User: How does a small helical binder grip a surface where exposed hydrophobic side chains lie among polar and charged ones? The target is an NTF2 fold immunity protein domain-containing protein from Idiomarina.

Target sequence: MGQETSHETQSKMHAALSFYYAIYREDDLDAAKHFASERLSQLIEHYGSVSAVQRYVLNRYFDRVEISIDPSSFKQYLNRDDEQRVTLVFDGSYDGEMVKDRRDIVLVKEKNLWRVDQILDPRYRP

Starting minibinder, 64 residues: NKKLSPASQEMLRQVASWGEIVGKEAEARRVIREGERDPDNAFEIAFNFLAKYADEVAEKLRQQ

A model of the two together, with the target as the first chain:
């Protein structure tokens, strides 16, 4: 197995999952900032609460959510430069309603660690 | 002694799910036990399983 490429992908996935768990499962803004780029951390700090981050940064609320990795995108970003994407799939609920979402998570490398930098809008099919 | 991190826990749940999709439940159970016994490496242990089967899982999900 390509160990160095595998370690980079692991780091990206770990950062993406850890960031989202901090926001949606742990209610822990400091943990979320730990896995975020400096740019995203400043934005998160500006909003100041997990609820505000869900609303204004992530544009998605959940009361409960299961987070999974999209298998079709799992290897698509191997051997890329210092910007990579991971696709996460969200299956949960808000206010008694089923909510499903899918997001491309853009990561950047800062101080030799992969950090979540941008959350793209849900994919369209034009 | 250590607890599995939230990210590692999710990865092991994915191992179980993907194992069922591709008919590798026995291998998935072994990987899950290995990860649970080795929390510091659980993420990598799970990741290797997912990397091995990702294309097959994606194909099966496209077929519905």
């Amino acid at each position: 197995m390509g160990q160095e490429t595998s370690h980079e992908t692991q780091s990206k996935m770990h950062a993406a999952l850890s960031f989202y768990y901090a926001i949606y499962r742990e209610d822990d803004l400091d943990a979320a900032k730990h896995f975020a780029s400096e740019r995203l951390s400043q934005l998160i700090e500006h909003y100041g609460s997990v609820s505000a981050v869900q609303r204004y940064v992530l544009n998605r609320y959940f009361d409960r959510v299961e987070i999974s990795i999209d298998p079709s995108s799992f290897k698509q970003y191997l051997n890329r430069d210092d910007e990579q994407r991971v696709t996460l799939v969200f299956d949960g609920s808000y206010d008694g309603e089923m909510v499903k979402d899918r997001r491309d998570i853009v990561l950047v490398k800062e101080k030799n660690l992969w950090r979540v930098d941008q959350i793209l809008d849900p994919r369209y099919r034009p | 002694n250590k607890k599995l991190s939230p990210a590692s826990q999710e990865m092991l749940r994915q191992v179980a799910s993907w194992g069922e999709i591709v008919g590798k439940e026995a291998e998935a159970r072994r990987v899950i036990r290995e990860g649970e016994r080795d929390p510091d490496n659980a993420f990598e242990i799970a990741f290797n399983f997912l990397a091995k089967y990702a294309d097959e899982v994606a194909e099966k999900l496209r077929q519905q």

Expert: It has to cover the greasy patches while leaving nearby polar groups with partners or access to water. Here the target presents M13, L17, Y21, P71 and F74 on helices, beside a strand running from E66 to I69, and the binder meets them with helices 1 and 3. All structures and binding effects described here are predictions, not measurements.

User: What does E44L do to the starting design?

Expert: Binder E44, on helix 3, rests against target Q10. The mutant is predicted to bind more weakly, so the start remains the parent, meaning the best design so far. Leucine still touches Q10, while binder A58 loses target S72. A hydrophobic side chain may be a poor neighbour for the glutamine's polar amide.

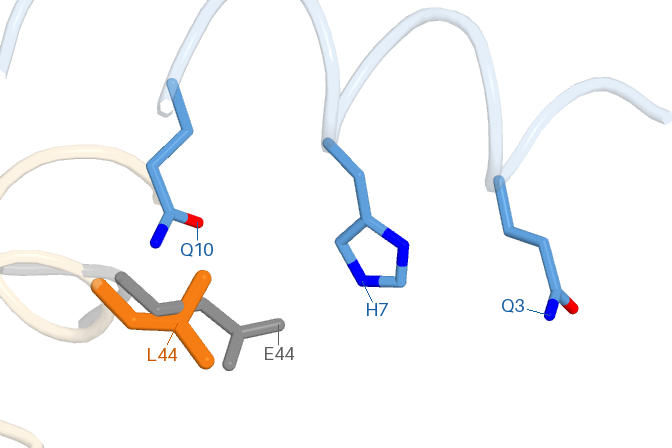
E44L is shown with the old side chain in gray, the new one in orange, and target Q3, H7 and Q10 in blue. Throughout, dashed lines are the polar contacts of just the one model drawn; some don't hold up in repeat predictions, and the text doesn't count them.

User: And A58R?

Expert: Binder A58 touches target P71 and S72 from late in helix 3. Predicted binding is about the same, and the parent stays. Arginine keeps only the S72 contact, and its charge finds no steady partner.

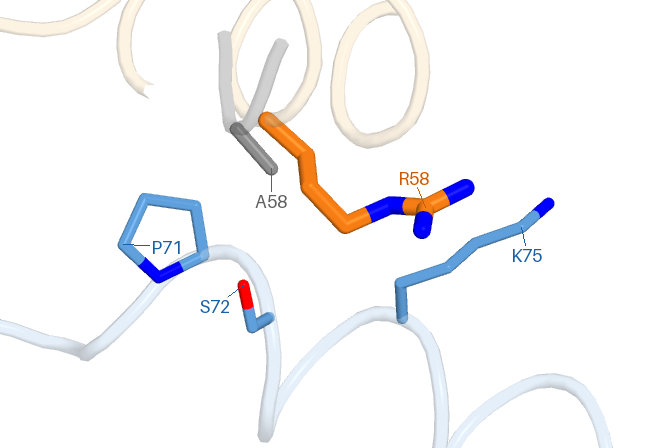
A58R is shown with target P71, S72 and K75.

User: What happens with F43T?

Expert: Binder F43 lies across target Q10, M13, H14 and L17. The modelled interface deteriorates. Threonine reaches only Q10, and binder E10 stops packing against target Y21. The small, polar side chain probably cannot cover the stretch of helix that the ring spans.

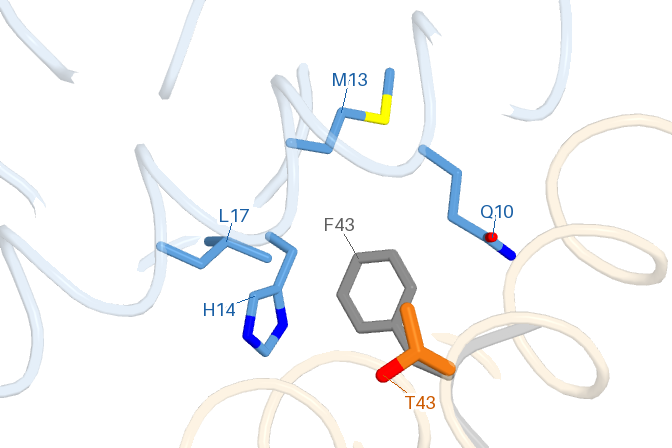
F43T is shown with target Q10, M13, H14 and L17.

User: How about A51E?

Expert: Binder A51 touches target F74 and makes a backbone hydrogen bond to target K75. This mutant is predicted to bind far more tightly and becomes the parent. Glutamate keeps the F74 contact but not the hydrogen bond. Elsewhere, binder Q14 gains target I69, binder A54 gains target P71, and binder A58 loses target S72. Attraction to K75 or a small shift in seating may help, but E51 shows no steady salt bridge, and the contacts do not explain so large a gain.

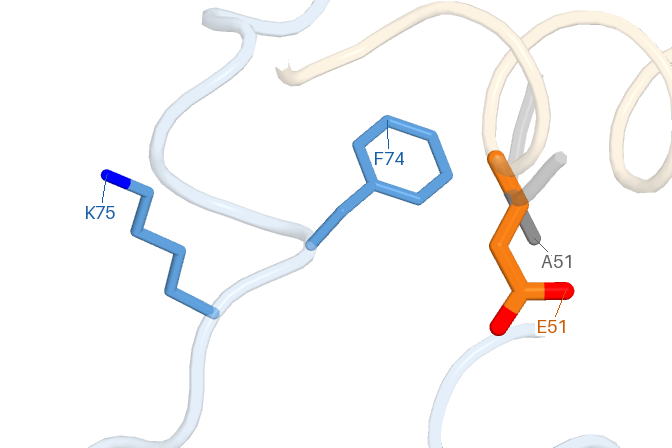
A51E is shown with target F74 and K75.

User: What does S17R do on helix 1?

Expert: Binder S17 has no consistent contact with the target. The mutant is a far poorer predicted binder. Arginine only grazes target E66 and S68, while binder Q14 loses both its packing against target I69 and its hydrogen bond to that residue's backbone. The added bulk likely disturbs the neighbouring glutamine's hold on the strand.

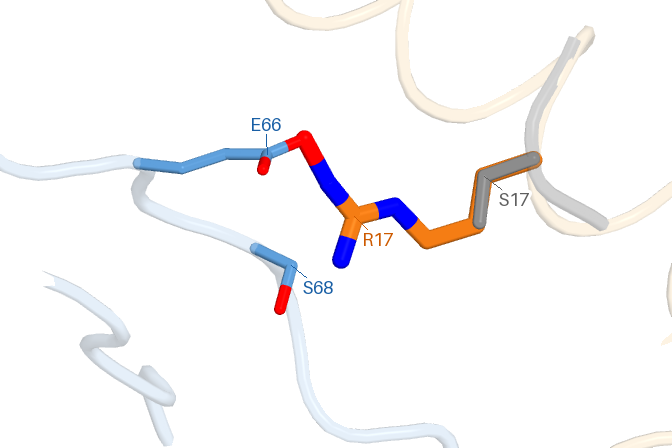
S17R is shown with target E66 and S68.

User: And F47Y?

Expert: Binder F47 sits among target T9, Q10, M13 and F74. The modelled interface improves, so the parent now carries A51E+F47Y. Tyrosine keeps the same partners, though binder V57 loses target P71. Its hydroxyl may suit the partly polar surroundings while the ring preserves the packing, but no new hydrogen bond appears to support that idea.

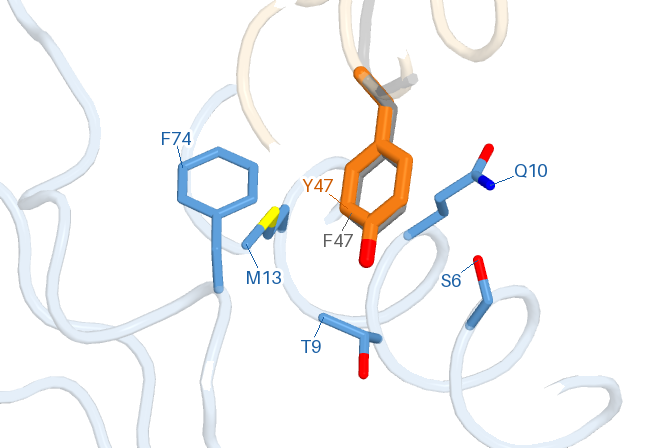
F47Y is shown with target S6, T9, Q10, M13 and F74.

User: What about A7S?

Expert: Binder A7, on helix 1, tucks against target H14 and L17. The mutant is predicted to bind far worse. Serine contacts target Y21 instead, and binder V57 regains target P71. A methyl group probably suits the spot beside the leucine better than a hydroxyl, which is costly to strip of water.

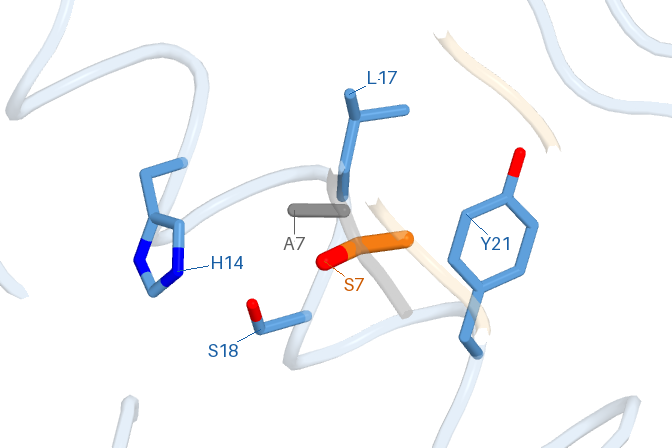
A7S is shown with target H14, L17, S18 and Y21.

User: How does E44H fare?

Expert: Binder E44 still leans on target Q10 in this parent. The mutant is far inferior by the score. Histidine keeps that contact and adds a hydrogen bond to Q10, and binder V57 touches target P71, but binder A7 loses target L17. The ring may shift the binder at a cost that the hydrogen bond cannot repay.

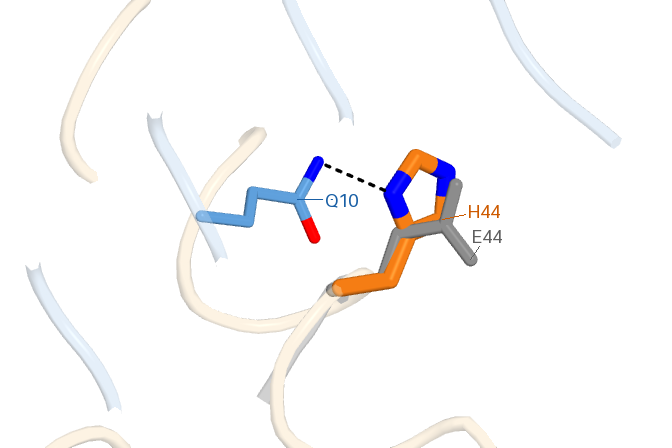
E44H is shown with target Q10.

User: What does Q14F change?

Expert: Binder Q14 lies against target S68 and I69 and hydrogen-bonds to the I69 backbone. The mutant is predicted to bind far more weakly. Phenylalanine touches target L17, I67, S68 and I69 but cannot form that bond. Binder A7 loses target L17, and target P71 trades binder A54 for V57. Broader packing apparently does not make up for leaving a backbone group without its partner.

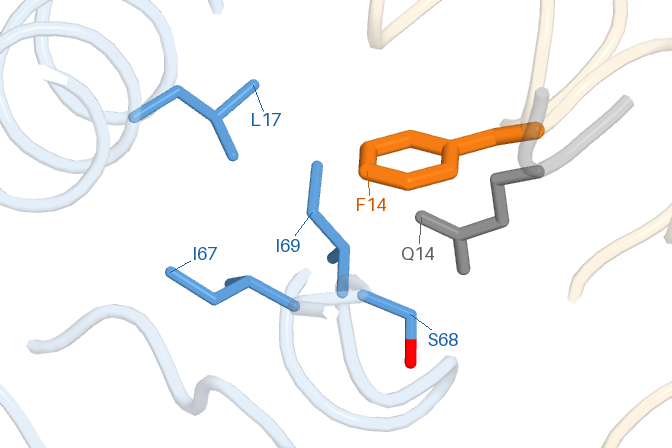
Q14F is shown with target L17, I67, S68 and I69.

User: And F43I?

Expert: The parent's F43 covers target Q10, M13, H14 and L17. The modelled interface deteriorates sharply. Isoleucine keeps Q10 and H14 but misses the hydrophobic M13 and L17, as threonine does, which suggests that the ring's reach matters. Binder E10 also swaps its salt bridge with target R25 for a hydrogen bond to target Y21 and contact with target I67, and binder V57 meets target P71.

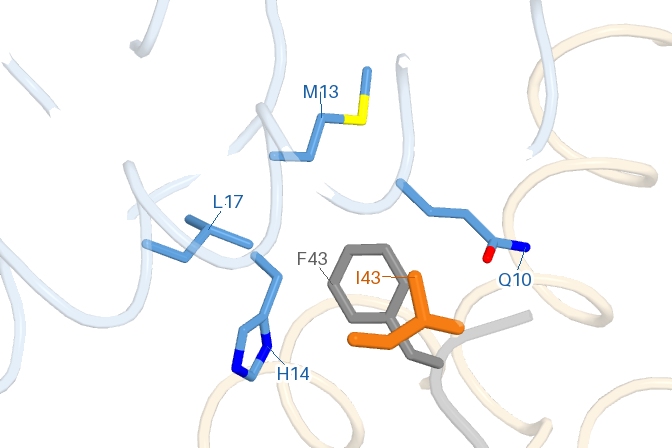
F43I is shown with target Q10, M13, H14 and L17.

User: What happens with E10A?

Expert: Binder E10 touches target Y21 and forms a salt bridge with target R25. The mutant is a better predicted binder, making A51E+F47Y+E10A the parent. Alanine keeps the Y21 contact and gives up the bridge. An exposed ion pair often yields little once the loss of hydration is counted, and alanine favours helices, so either effect could contribute.

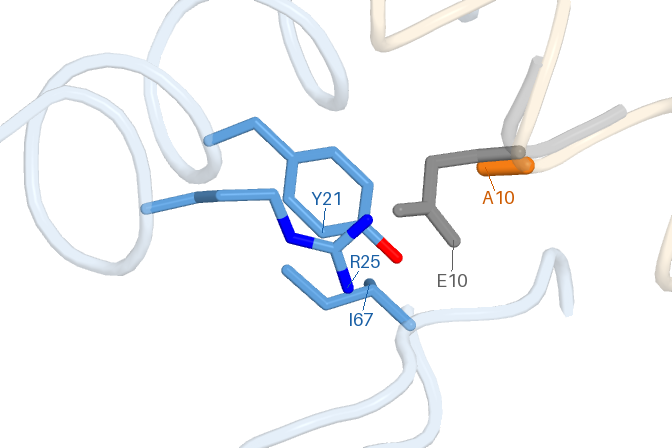
E10A is shown with target Y21, R25 and I67.

User: How about R13V?

Expert: Binder R13 hydrogen-bonds to target Y21 and lies against target E66 in a salt bridge, but it is also near the positive target R25. The score is essentially unchanged, and R13 is retained. Valine merely brushes E66, and binder A7 loses target L17. Relief from charge repulsion may offset the lost polar contacts.

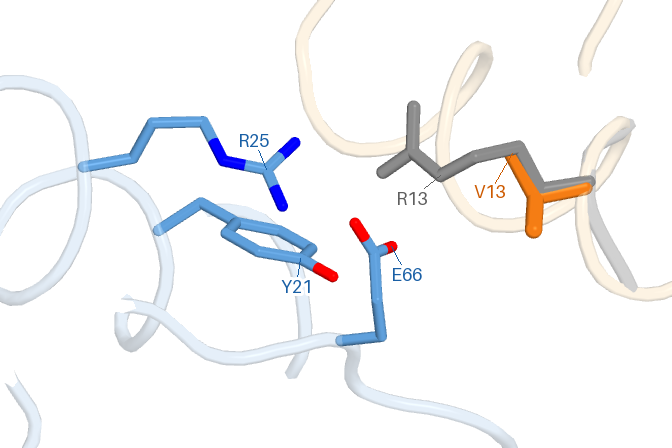
R13V is shown with target Y21, R25 and E66.

User: What does Q14F do now that the parent has E10A?

Expert: Binder Q14 still contacts target S68 and I69, with its hydrogen bond to the I69 backbone. The mutant is again predicted to bind far worse. The ring lies along target I67, S68 and I69 without the bond, while binder A7 loses target H14 and binder A54 loses target P71. The penalty thus seems to hold with either residue at binder position 10.

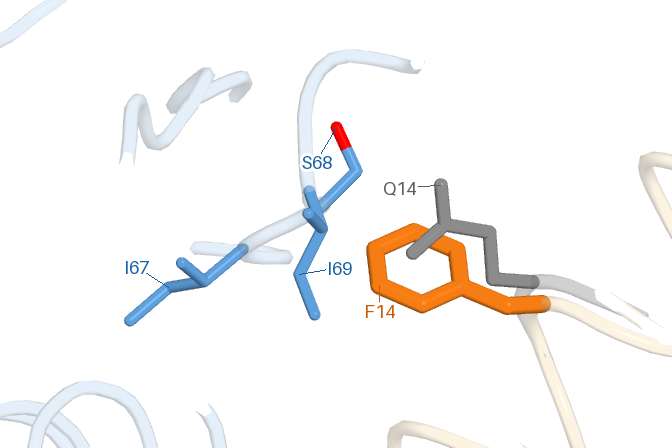
Q14F is shown with target I67, S68 and I69.

User: And Q14E?

Expert: This puts a carboxylate in place of the binder amide that meets target S68 and I69. The mutant is a much poorer predicted binder. Glutamate touches and hydrogen-bonds to S68 but lets go of I69. Binder M11 gains target I69, binder A7 loses target H14, and target P71 exchanges binder A54 and A58 for V57. Like phenylalanine, a charged glutamate side chain cannot donate a hydrogen bond, so glutamine's donor group is probably what the strand needs.

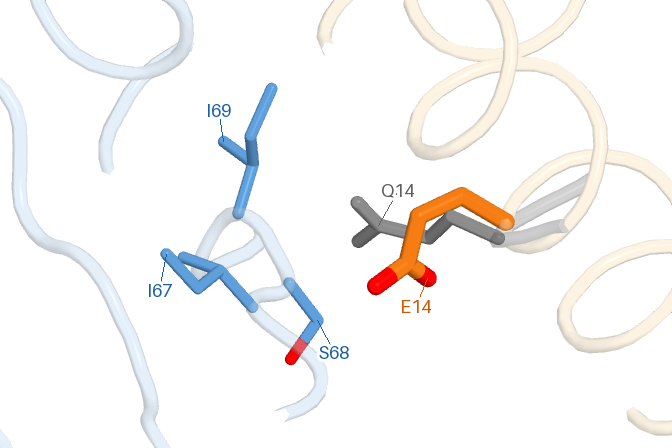
Q14E is shown with target I67, S68 and I69.

User: What about L50E?

Expert: Binder L50 rests on target F74. Predicted binding holds about level, and the parent is kept. Glutamate also touches F74, and binder V57 picks up target P71. The glutamate's methylene groups may supply the contact while its charge stays in water.

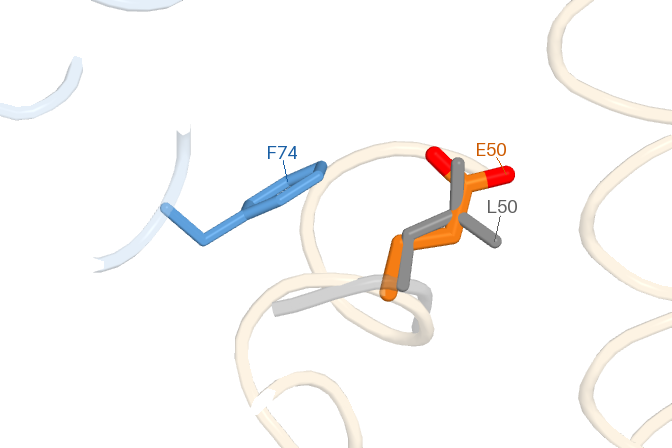
L50E is shown with target F74.

User: How does P6S fare?

Expert: Binder P6 meets target Y21 at the start of helix 1. The mutant is comparable by the score and is not carried forward. Serine keeps Y21 and adds a hydrogen bond to target E26, while binder A7 loses target H14. These changes may cancel, or a bond at the interface's edge may be worth little.

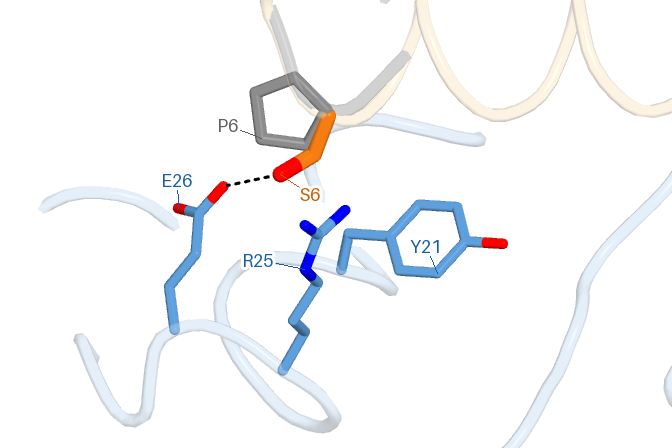
P6S is shown with target Y21, R25 and E26.

User: What does E44G do?

Expert: Binder E44 has target Q10 as its only partner. The mutant is predicted to bind about as well as the parent, which stays. Glycine scarcely reaches Q10, so the glutamate's contact looks dispensable. The penalties for leucine and histidine, although on earlier parents, therefore probably come from what those side chains add and not from the missing charge.

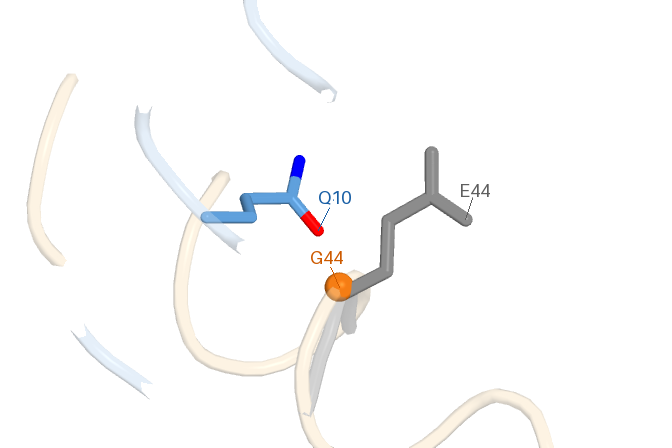
E44G is shown with target Q10.

User: And A58Y?

Expert: Binder A58 touches target P71 in this parent. The modelled interface is about as good as before, and alanine stays. Tyrosine also contacts P71, which gains binder V57 and loses binder A54. As with arginine, there seems to be room for a large side chain but no reward for it.

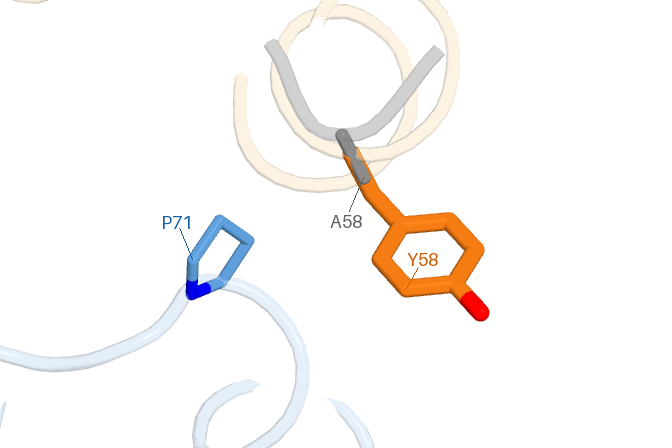
A58Y is shown with target P71.

User: Which design comes out best overall?

Expert: The design carrying E10A+F47Y+A51E is predicted to bind far more tightly than the start, and its interface is modelled with confidence. It also shows a salt bridge between binder D55 and target K75, which cannot be assigned to any single mutation.

Final sequence: NKKLSPASQAMLRQVASWGEIVGKEAEARRVIREGERDPDNAFEIAYNFLEKYADEVAEKLRQQ

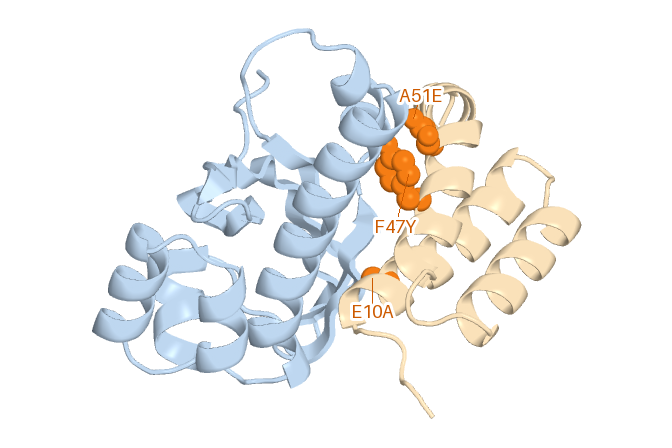
The whole final complex is shown with the target in pale blue, the binder in pale orange, and the side chains of E10A+F47Y+A51E as orange spheres.

User: So what does this target want from a binder?

Expert: On helix 1, the predictions favour glutamine at binder position 14, bonded to the backbone of target I69, and small nonpolar side chains nearby: alanine at 7 against target H14 and L17, and alanine at 10 against target Y21. On helix 3, they favour aromatic rings, with phenylalanine at 43 reaching target M13 and L17 and tyrosine at 47 spanning target M13 and F74. Glutamate is strongly preferred to alanine at 51, beside target F74, for reasons that remain unclear. Binder M11, W18 and A54 also cover hydrophobic target residues, but no mutant tests them.

Binder positions 6, 13, 50 and 58 tolerate the substitutions tried. The predictions disfavour phenylalanine or glutamate at 14, serine at 7, arginine at 17, smaller side chains at 43, and leucine or histidine at 44. An added hydrogen bond or a wider contact is not enough by itself, and is best judged by what it displaces elsewhere in the interface.